# Side-chain substitutions in a minibinder against a putative *Tetrasphaera* ligase

The surface that the binder covers on this putative ligase from *Tetrasphaera* includes an arginine-rich helix near the N terminus, a proline-containing loop, short stretches of strand and a loop further along the chain. The binder is a helical protein of 92 residues. Every structure and every effect on binding described here is computed by a predictive model, and none is measured.

Target sequence: MPSAKQILRAERRARRRQIALARDLAADGEAMAQHLEPLLDELGIGAGDAVTAYEPIPGEPDIRPVCRVLAARGARVLVPITLASYDLDWADLADPGRTPLGLDAHAPCRLLLVPGLSVDHTGARIGQAGGCYDRSLPLADRRSPRVVILHPEEILVEPMPTDPWDQRVDGVLSAAGLAWLDTSR

Starting binder sequence: SIAEKIDRSAEPLLEQQAENLTAFARLEFARERLVAIAEGASVSEYSEMERERLLAGIELFQILMEETGMLESPEGREVYAFLKRVYDALLE

Predicted starting complex, target first:
Amino acid sequence: MPSAKQILRAERRARRRQIALARDLAADGEAMAQHLEPLLDELGIGAGDAVTAYEPIPGEPDIRPVCRVLAARGARVLVPITLASYDLDWADLADPGRTPLGLDAHAPCRLLLVPGLSVDHTGARIGQAGGCYDRSLPLADRRSPRVVILHPEEILVEPMPTDPWDQRVDGVLSAAGLAWLDTSR
Amino acid sequence: SIAEKIDRSAEPLLEQQAENLTAFARLEFARERLVAIAEGASVSEYSEMERERLLAGIELFQILMEETGMLESPEGREVYAFLKRVYDALLE
């Protein structure tokens, strides 16, 4: 029998397919990059800094313009390597060889841009697979904001079911803007 | 065989995704499991995490088949239909 989370993820993936078909993903990516600039200015992101991101699969929000803005500021962009254990290793996006940097390579990152399928207003996030980010996020600097990247339609009004070990996010970035979430739990 | 058709459909997609490690890993995992299922393996033996990974990989495989025009051929449509049958079985 599939779990309640498996059923919810399948429903959210199907919904995502429909959302992505109706959206201009390239224009959304440019909008997200513009919406993120004030936070990057506030954090002072530039040379010597690192930020996590991801490489979009079809239907995901197109984070590539965000990655280009980060690189133009001189920041390193780290992208995940999913291991068979469901731990995340990391690689530099600029390294075509994707040399693994270590499970805690994201520890000094000043901003953590994470993928997901949905988020509620309390910061509870549903990921694509296996709890990989729930295992990895605790290794990063606790002061650095966690921002999930979603389509605007994927931000839920109602609280979602969570487990004690689920990692919450601080904000959500979409084509509609950057919003901070109520993380009082 | 449907297993051979799955491999033929997957090969150009894996090549296309070679520099996107997330997509490549999901496609390769899905390809390997789908071939095994086509050869008689049971989906009931997969862990909850493996089922999730397979569901995600099948979705990616189908999306890429759609985007690359593979559904214009009878072989592509046959593989696509098989992927859908496995996806539905994993959700039951």

Most initial contacts come from the binder's helix 3, with others from helices 2 and 4 and a loop. Each trial alters the running best, which at first is the starting design.

## p.Glu50Met/p.Leu60Trp/p.Leu91Met

Introducing p.Glu50Met/p.Leu60Trp/p.Leu91Met into the binder weakens predicted binding. Beforehand, binder Glu50 and Leu60 in helix 3 respectively graze target Tyr86 and rest on target Pro58, while binder Leu91 in helix 4 meets target Ala10. The variant cannot be placed reliably on the target. Tryptophan may be too bulky beside the proline, but the substitutions are not tested separately, and none is kept.

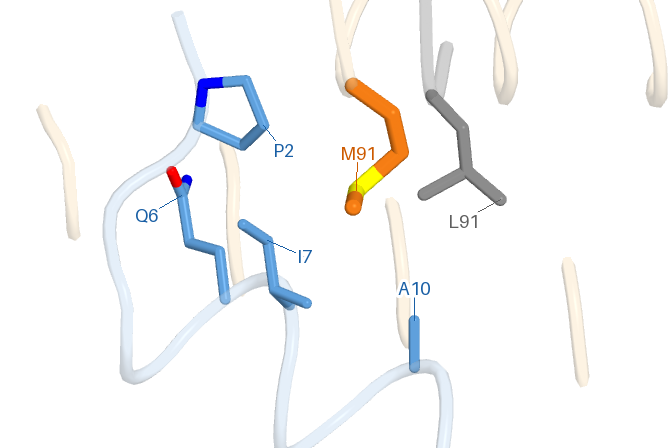
The p.Leu91Met site, with the old side chain in gray, the new one in orange, and target Pro2, Gln6, Ile7 and Ala10 in blue. Dashes in these pictures mark polar contacts in a single prediction; the discussion ignores those that don't recur across predictions.

## p.Glu48His/p.Arg53Leu/p.Glu92Phe

The effect of p.Glu48His/p.Arg53Leu/p.Glu92Phe on modelled binding is strongly detrimental. In the binder's helix 3, Glu48 originally hydrogen-bonds to target Ser3 and, through its backbone, to target Gln6, while Arg53 lies against target Tyr86. The binder's terminal Glu92 only skims target Met1 and Pro2. No dependable pose emerges to show which change is responsible, and the starting design stays.

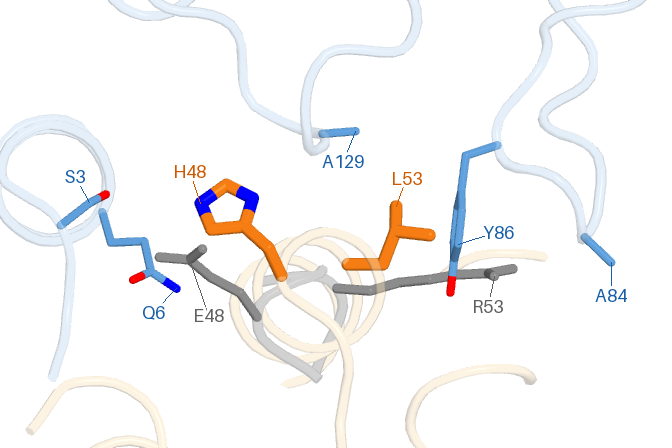
The p.Arg53Leu and p.Glu48His sites with target Ser3, Gln6, Tyr86 and Ala129.

## p.Glu48Pro

Were the binder to take on p.Glu48Pro, the expected result would be essentially unchanged binding. Proline gives up the hydrogen bond to target Ser3 but preserves the backbone bond to target Gln6. The glutamate side chain therefore appears dispensable, although its replacement offers no advantage and is not adopted.

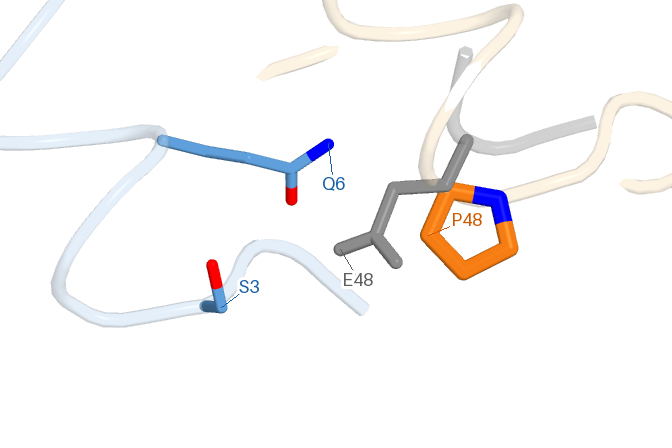
The p.Glu48Pro site beside target Ser3 and Gln6.

## p.Asn20Arg

When p.Asn20Arg is evaluated for its effect on binding, the prediction is strongly unfavorable. Binder Asn20, in the loop before helix 2, hydrogen-bonds to the backbone of target Pro56. With arginine, the binder's placement becomes uncertain. A short amide plausibly suits this close approach to the main chain better than a long, charged group, and asparagine is retained.

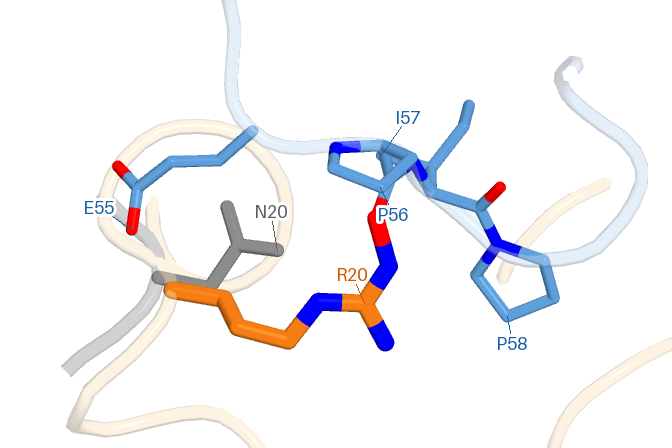
The p.Asn20Arg site with target Glu55, Pro56, Ile57 and Pro58.

## p.Met49Ile

The helix 3 substitution p.Met49Ile weakens computed binding. Binder Met49 leans on target Tyr86, whereas the variant yields no trustworthy complex. Flexible methionine can adapt to an aromatic ring in ways that β-branched isoleucine may be unable to match. Methionine stays.

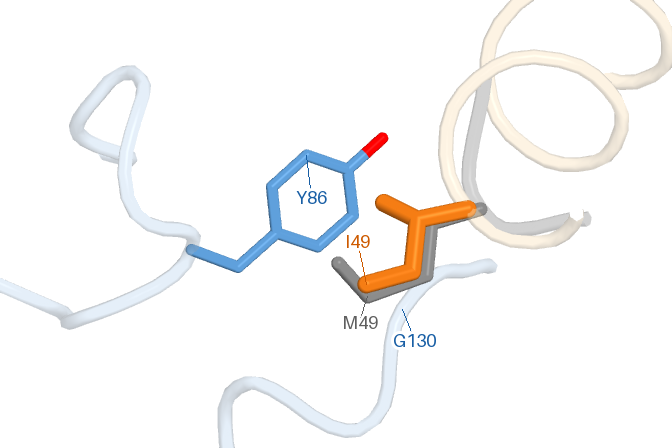
The p.Met49Ile site with target Tyr86 and Gly130.

## p.Ile63Pro

The predicted effect of p.Ile63Pro on binding is detrimental. Binder Ile63 sits against target Arg17, and the variant's contacts cannot be assigned with confidence. Proline lacks the amide hydrogen needed within a helix, so it may distort helix 3 as well as remove packing surface. It is not kept.

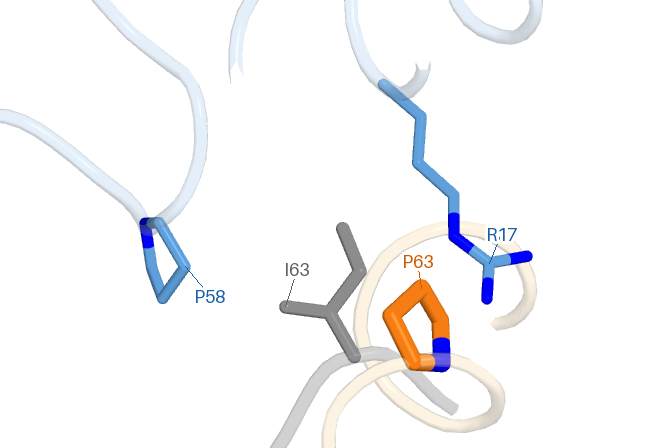
The p.Ile63Pro site with target Arg17 and Pro58.

## p.Glu52Ile

Were the binder to acquire p.Glu52Ile, the result would be a large loss of predicted binding. Binder Glu52, in helix 3, forms salt bridges with target Arg9 and Arg13 and packs against target Gln6 and Arg9. Isoleucine cannot pair with these positive charges, which probably explains why no reliable pose is found. The starting design remains the running best.

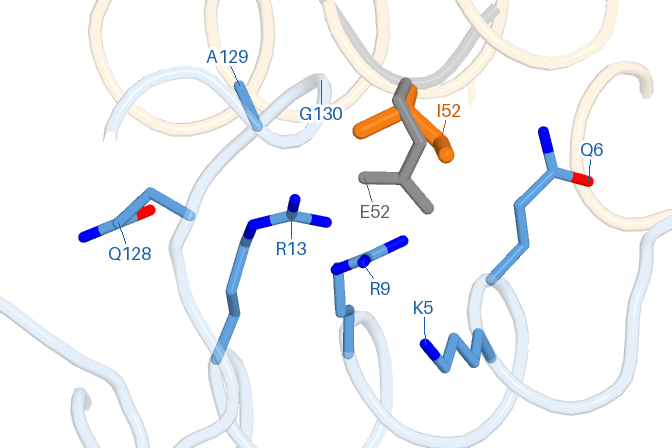
The p.Glu52Ile variant laid onto the earlier pose, with target Gln6, Arg9, Arg13 and Gln128 to Gly130.

## p.Glu59Tyr

For p.Glu59Tyr, the computed verdict on binding is strongly favorable. Binder Glu59, in helix 3, packs against target Arg13, forms a salt bridge with it, and makes a backbone hydrogen bond to target Arg17. Tyrosine still lies against Arg13 but hydrogen-bonds to that residue's backbone.

Arginine offers an aliphatic stem and a flat guanidinium group as well as a charge, and an aromatic ring may use these surfaces well enough to outweigh the lost salt bridge. This variant becomes the running best.

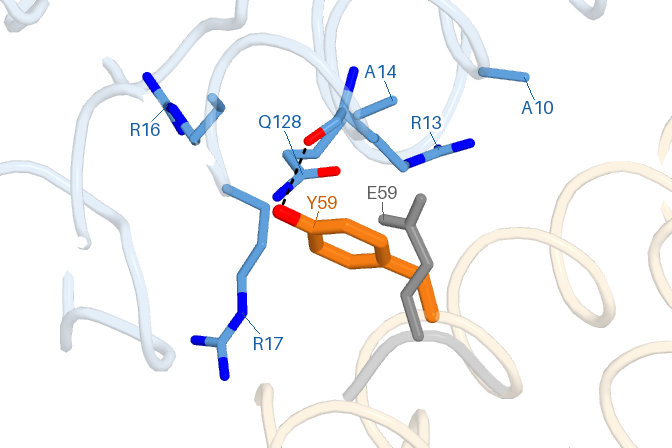
The p.Glu59Tyr site with target Ala10, Arg13, Arg16 and Arg17.

## p.Leu21Phe/p.Arg53Tyr/p.Leu64Phe

Together, p.Leu21Phe/p.Arg53Tyr/p.Leu64Phe weaken modelled binding. At binder position 21 in helix 2, phenylalanine keeps contact with target Arg98 but loses target Ile81. Binder Tyr53 reaches target Thr82 and Ala129 as well as Tyr86, but lacks the earlier backbone hydrogen bond to that tyrosine. Binder Phe64 meets target Pro58 as leucine does, and binder Glu52 gains a hydrogen bond to target Gln6. The added contacts apparently fail to offset the losses, and the set is discarded.

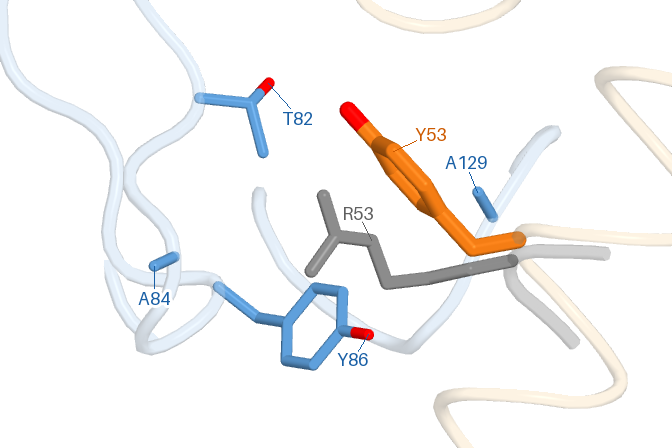
The p.Arg53Tyr site with target Thr82, Ala84, Tyr86 and Ala129.

## p.Glu19Gly/p.Arg53His/p.Leu55Glu

The effect of p.Glu19Gly/p.Arg53His/p.Leu55Glu on predicted binding is favorable. Binder Leu55, in helix 3, hardly reaches target Gln6 and Arg13, whereas glutamate packs against and hydrogen-bonds to the former and makes a salt bridge with the latter. Binder His53 retains packing against target Tyr86, loses the backbone bond to it and adds target Ala129. Binder loop position 19 stays at the margin of target Glu55 and Arg98.

Elsewhere, binder Glu50 settles against target Tyr86, and binder Ala56 against target Gln128. Binder Glu52 trades packing with target Arg9 for a hydrogen bond to the backbone of target Gly130, and binder Glu48 loses its backbone bond to target Gln6. The new charge pairing is a plausible contributor, but no variant isolates it. All three substitutions are carried forward.

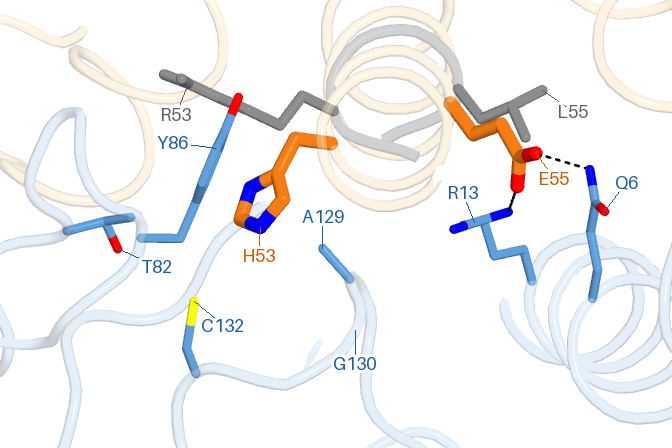
The p.Arg53His and p.Leu55Glu sites with target Gln6, Arg13, Tyr86 and Ala129.

## p.Thr22Ser

Were the binder to take on p.Thr22Ser, binding would be expected to improve. In helix 2, binder Thr22 only brushes target Glu55, Ile57 and Pro80. Serine packs against target Pro80 and hydrogen-bonds to target Thr82, which binder Ala25 now also contacts. The backbone of binder Gly19 bonds to target Arg98, and binder Asn20 moves its hydrogen bond from the backbone of target Pro56 to that of target Glu55.

Removing a methyl group may let this segment seat more closely. In exchange, binder Tyr59 loses its hydrogen bond to target Arg13, and binder Leu60 leaves target Pro58. Serine joins the running best.

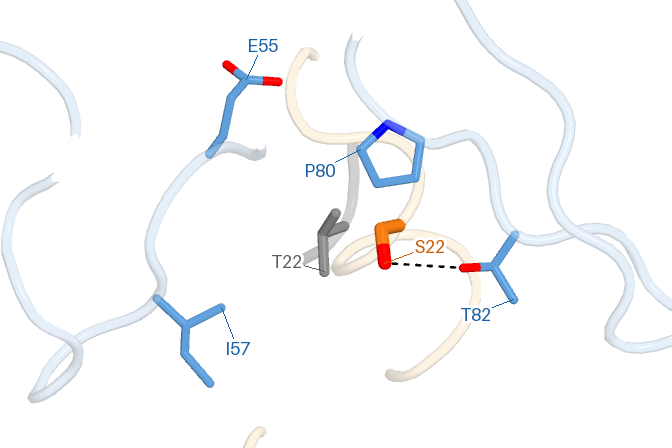
The p.Thr22Ser site with target Glu55, Ile57, Pro80 and Thr82.

## p.Glu50Pro

Placing p.Glu50Pro in helix 3 greatly weakens predicted binding. Binder Glu50 rests on target Tyr86, but proline makes no persistent contact. The pose shifts, and binder Asn20, Arg26 and Glu52 lose their packing against target Glu55, Gln128 and Ala129, respectively. Such scattered losses suggest that a local backbone constraint alters how the whole binder sits. The substitution is rejected.

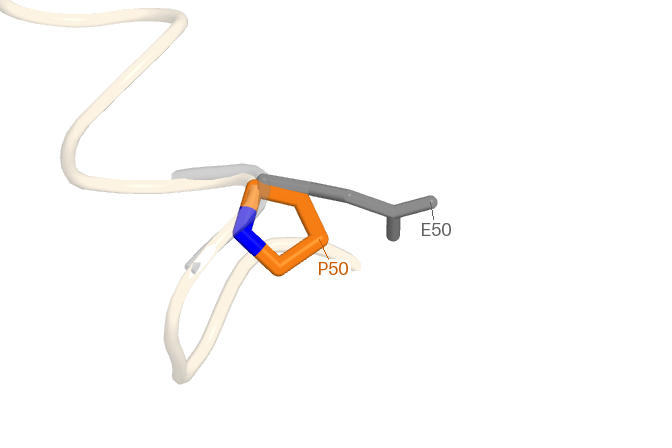
The p.Glu50Pro site, with the old binder laid onto the new pose and no target residue near enough to draw.

## p.Leu21Phe

The modelled effect of p.Leu21Phe alone on binding is strongly detrimental. Like leucine, phenylalanine here contacts target Ile81 and Arg98. However, binder Ser22 loses both target Pro80 and Thr82, and the hydrogen bond from binder Asn20 returns from the backbone of target Glu55 to that of Pro56. The larger ring seems to fit at its neighbors' expense, and leucine is retained.

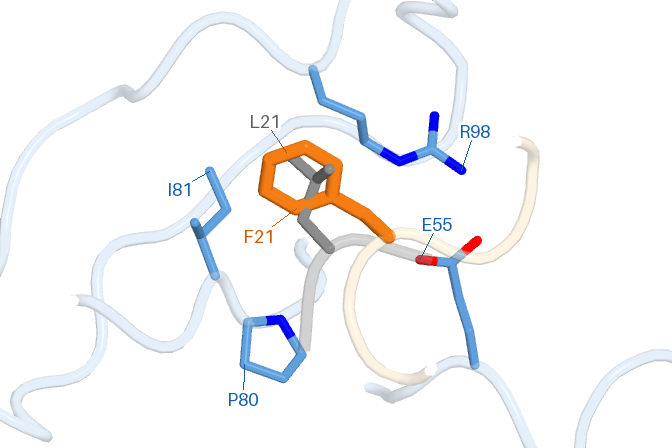
The p.Leu21Phe site with target Glu55, Pro80, Ile81 and Arg98.

## p.Ala25Ile

Were the binder to carry p.Ala25Ile, the result would be a large loss of computed binding. Binder Ala25, in helix 2, sits against target Thr82, yet the larger isoleucine only grazes target Ile81 and Thr82. Binder Gly19 loses its bond to target Arg98, binder Ser22 leaves target Pro80, and binder Asn20 again switches to target Pro56. The extra bulk probably holds helix 2 away from the strand. New packing between binder Ile63 and target Arg17 does not compensate, and alanine stays.

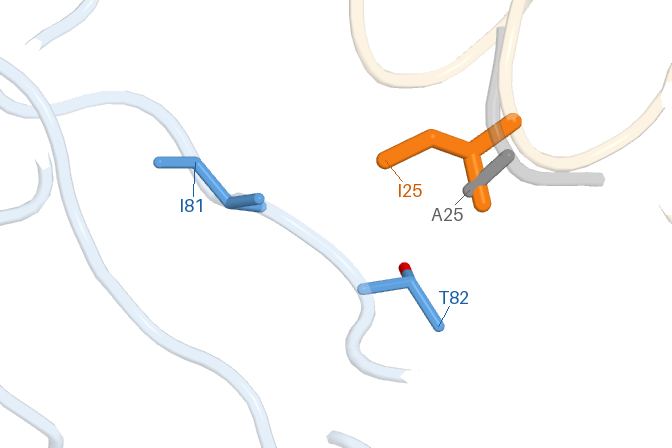
The p.Ala25Ile site with target Ile81 and Thr82.

## p.Asn20His/p.Leu21Phe/p.Glu92Leu

When p.Asn20His/p.Leu21Phe/p.Glu92Leu is evaluated, the binding prediction is strongly unfavorable. Binder His20 extends asparagine's packing and backbone-directed hydrogen bonding from target Glu55 to Pro56 as well. Binder position 92, previously marginal, gains a main-chain hydrogen bond with target Met1. Against this, binder Phe21 loses target Ile81, binder Gly19 its bond to target Arg98, and binder Ser22 both target Pro80 and Thr82. The losses resemble those of p.Leu21Phe alone, which implicates phenylalanine without clearing the other substitutions. None is kept.

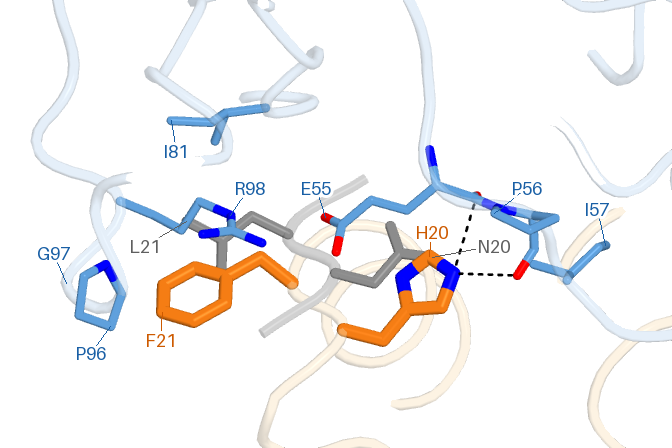
The p.Asn20His and p.Leu21Phe sites with target Glu55, Pro56, Ile81 and Arg98.

## The combined design: p.Glu19Gly/p.Thr22Ser/p.Arg53His/p.Leu55Glu/p.Glu59Tyr

The best design overall carries these five substitutions. It ranks far above the start in predicted binding, and its interface is modelled with confidence.

Final binder sequence: SIAEKIDRSAEPLLEQQAGNLSAFARLEFARERLVAIAEGASVSEYSEMEREHLEAGIYLFQILMEETGMLESPEGREVYAFLKRVYDALLE

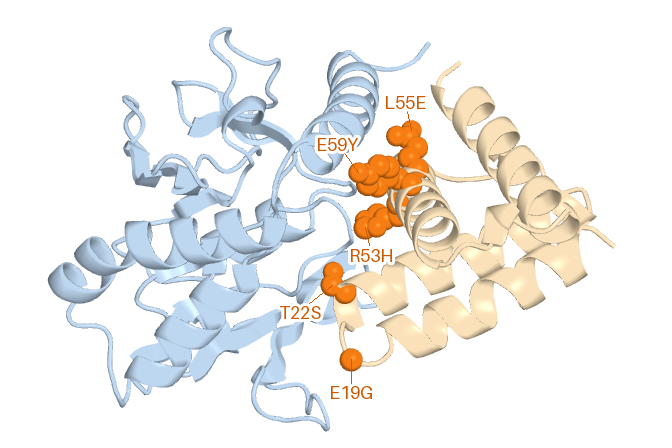
The whole final complex, with the target in pale blue, the binder in pale orange and the side chains that differ from the start as orange spheres.

Along the target's arginine-rich helix, the predictions favor a mixture of acidic and aromatic side chains. Binder Glu52, Glu55 and Glu66 pair with target Arg9, Arg13 and Arg17, respectively, while binder Tyr59 lies against the last two and is strongly preferred to glutamate.

Near target Pro80 to Thr82 and the adjacent loops, they favor compact binder residues: a short amide at 20, leucine at 21, a small hydroxyl side chain at 22 and alanine at 25. Target Tyr86 is covered by binder Phe29, Met49, Glu50 and His53, and target Ile57 and Pro58 by aliphatic side chains at binder positions 60, 63 and 64, although several of these are not tested individually.

The predictions disfavor added bulk at binder positions 21 and 25, arginine at 20, isoleucine at 49 or 52, and proline at 50 or 63, even though proline is tolerated at 48. On this surface, a substitution is best judged by what happens to its neighbors' contacts as well as its own.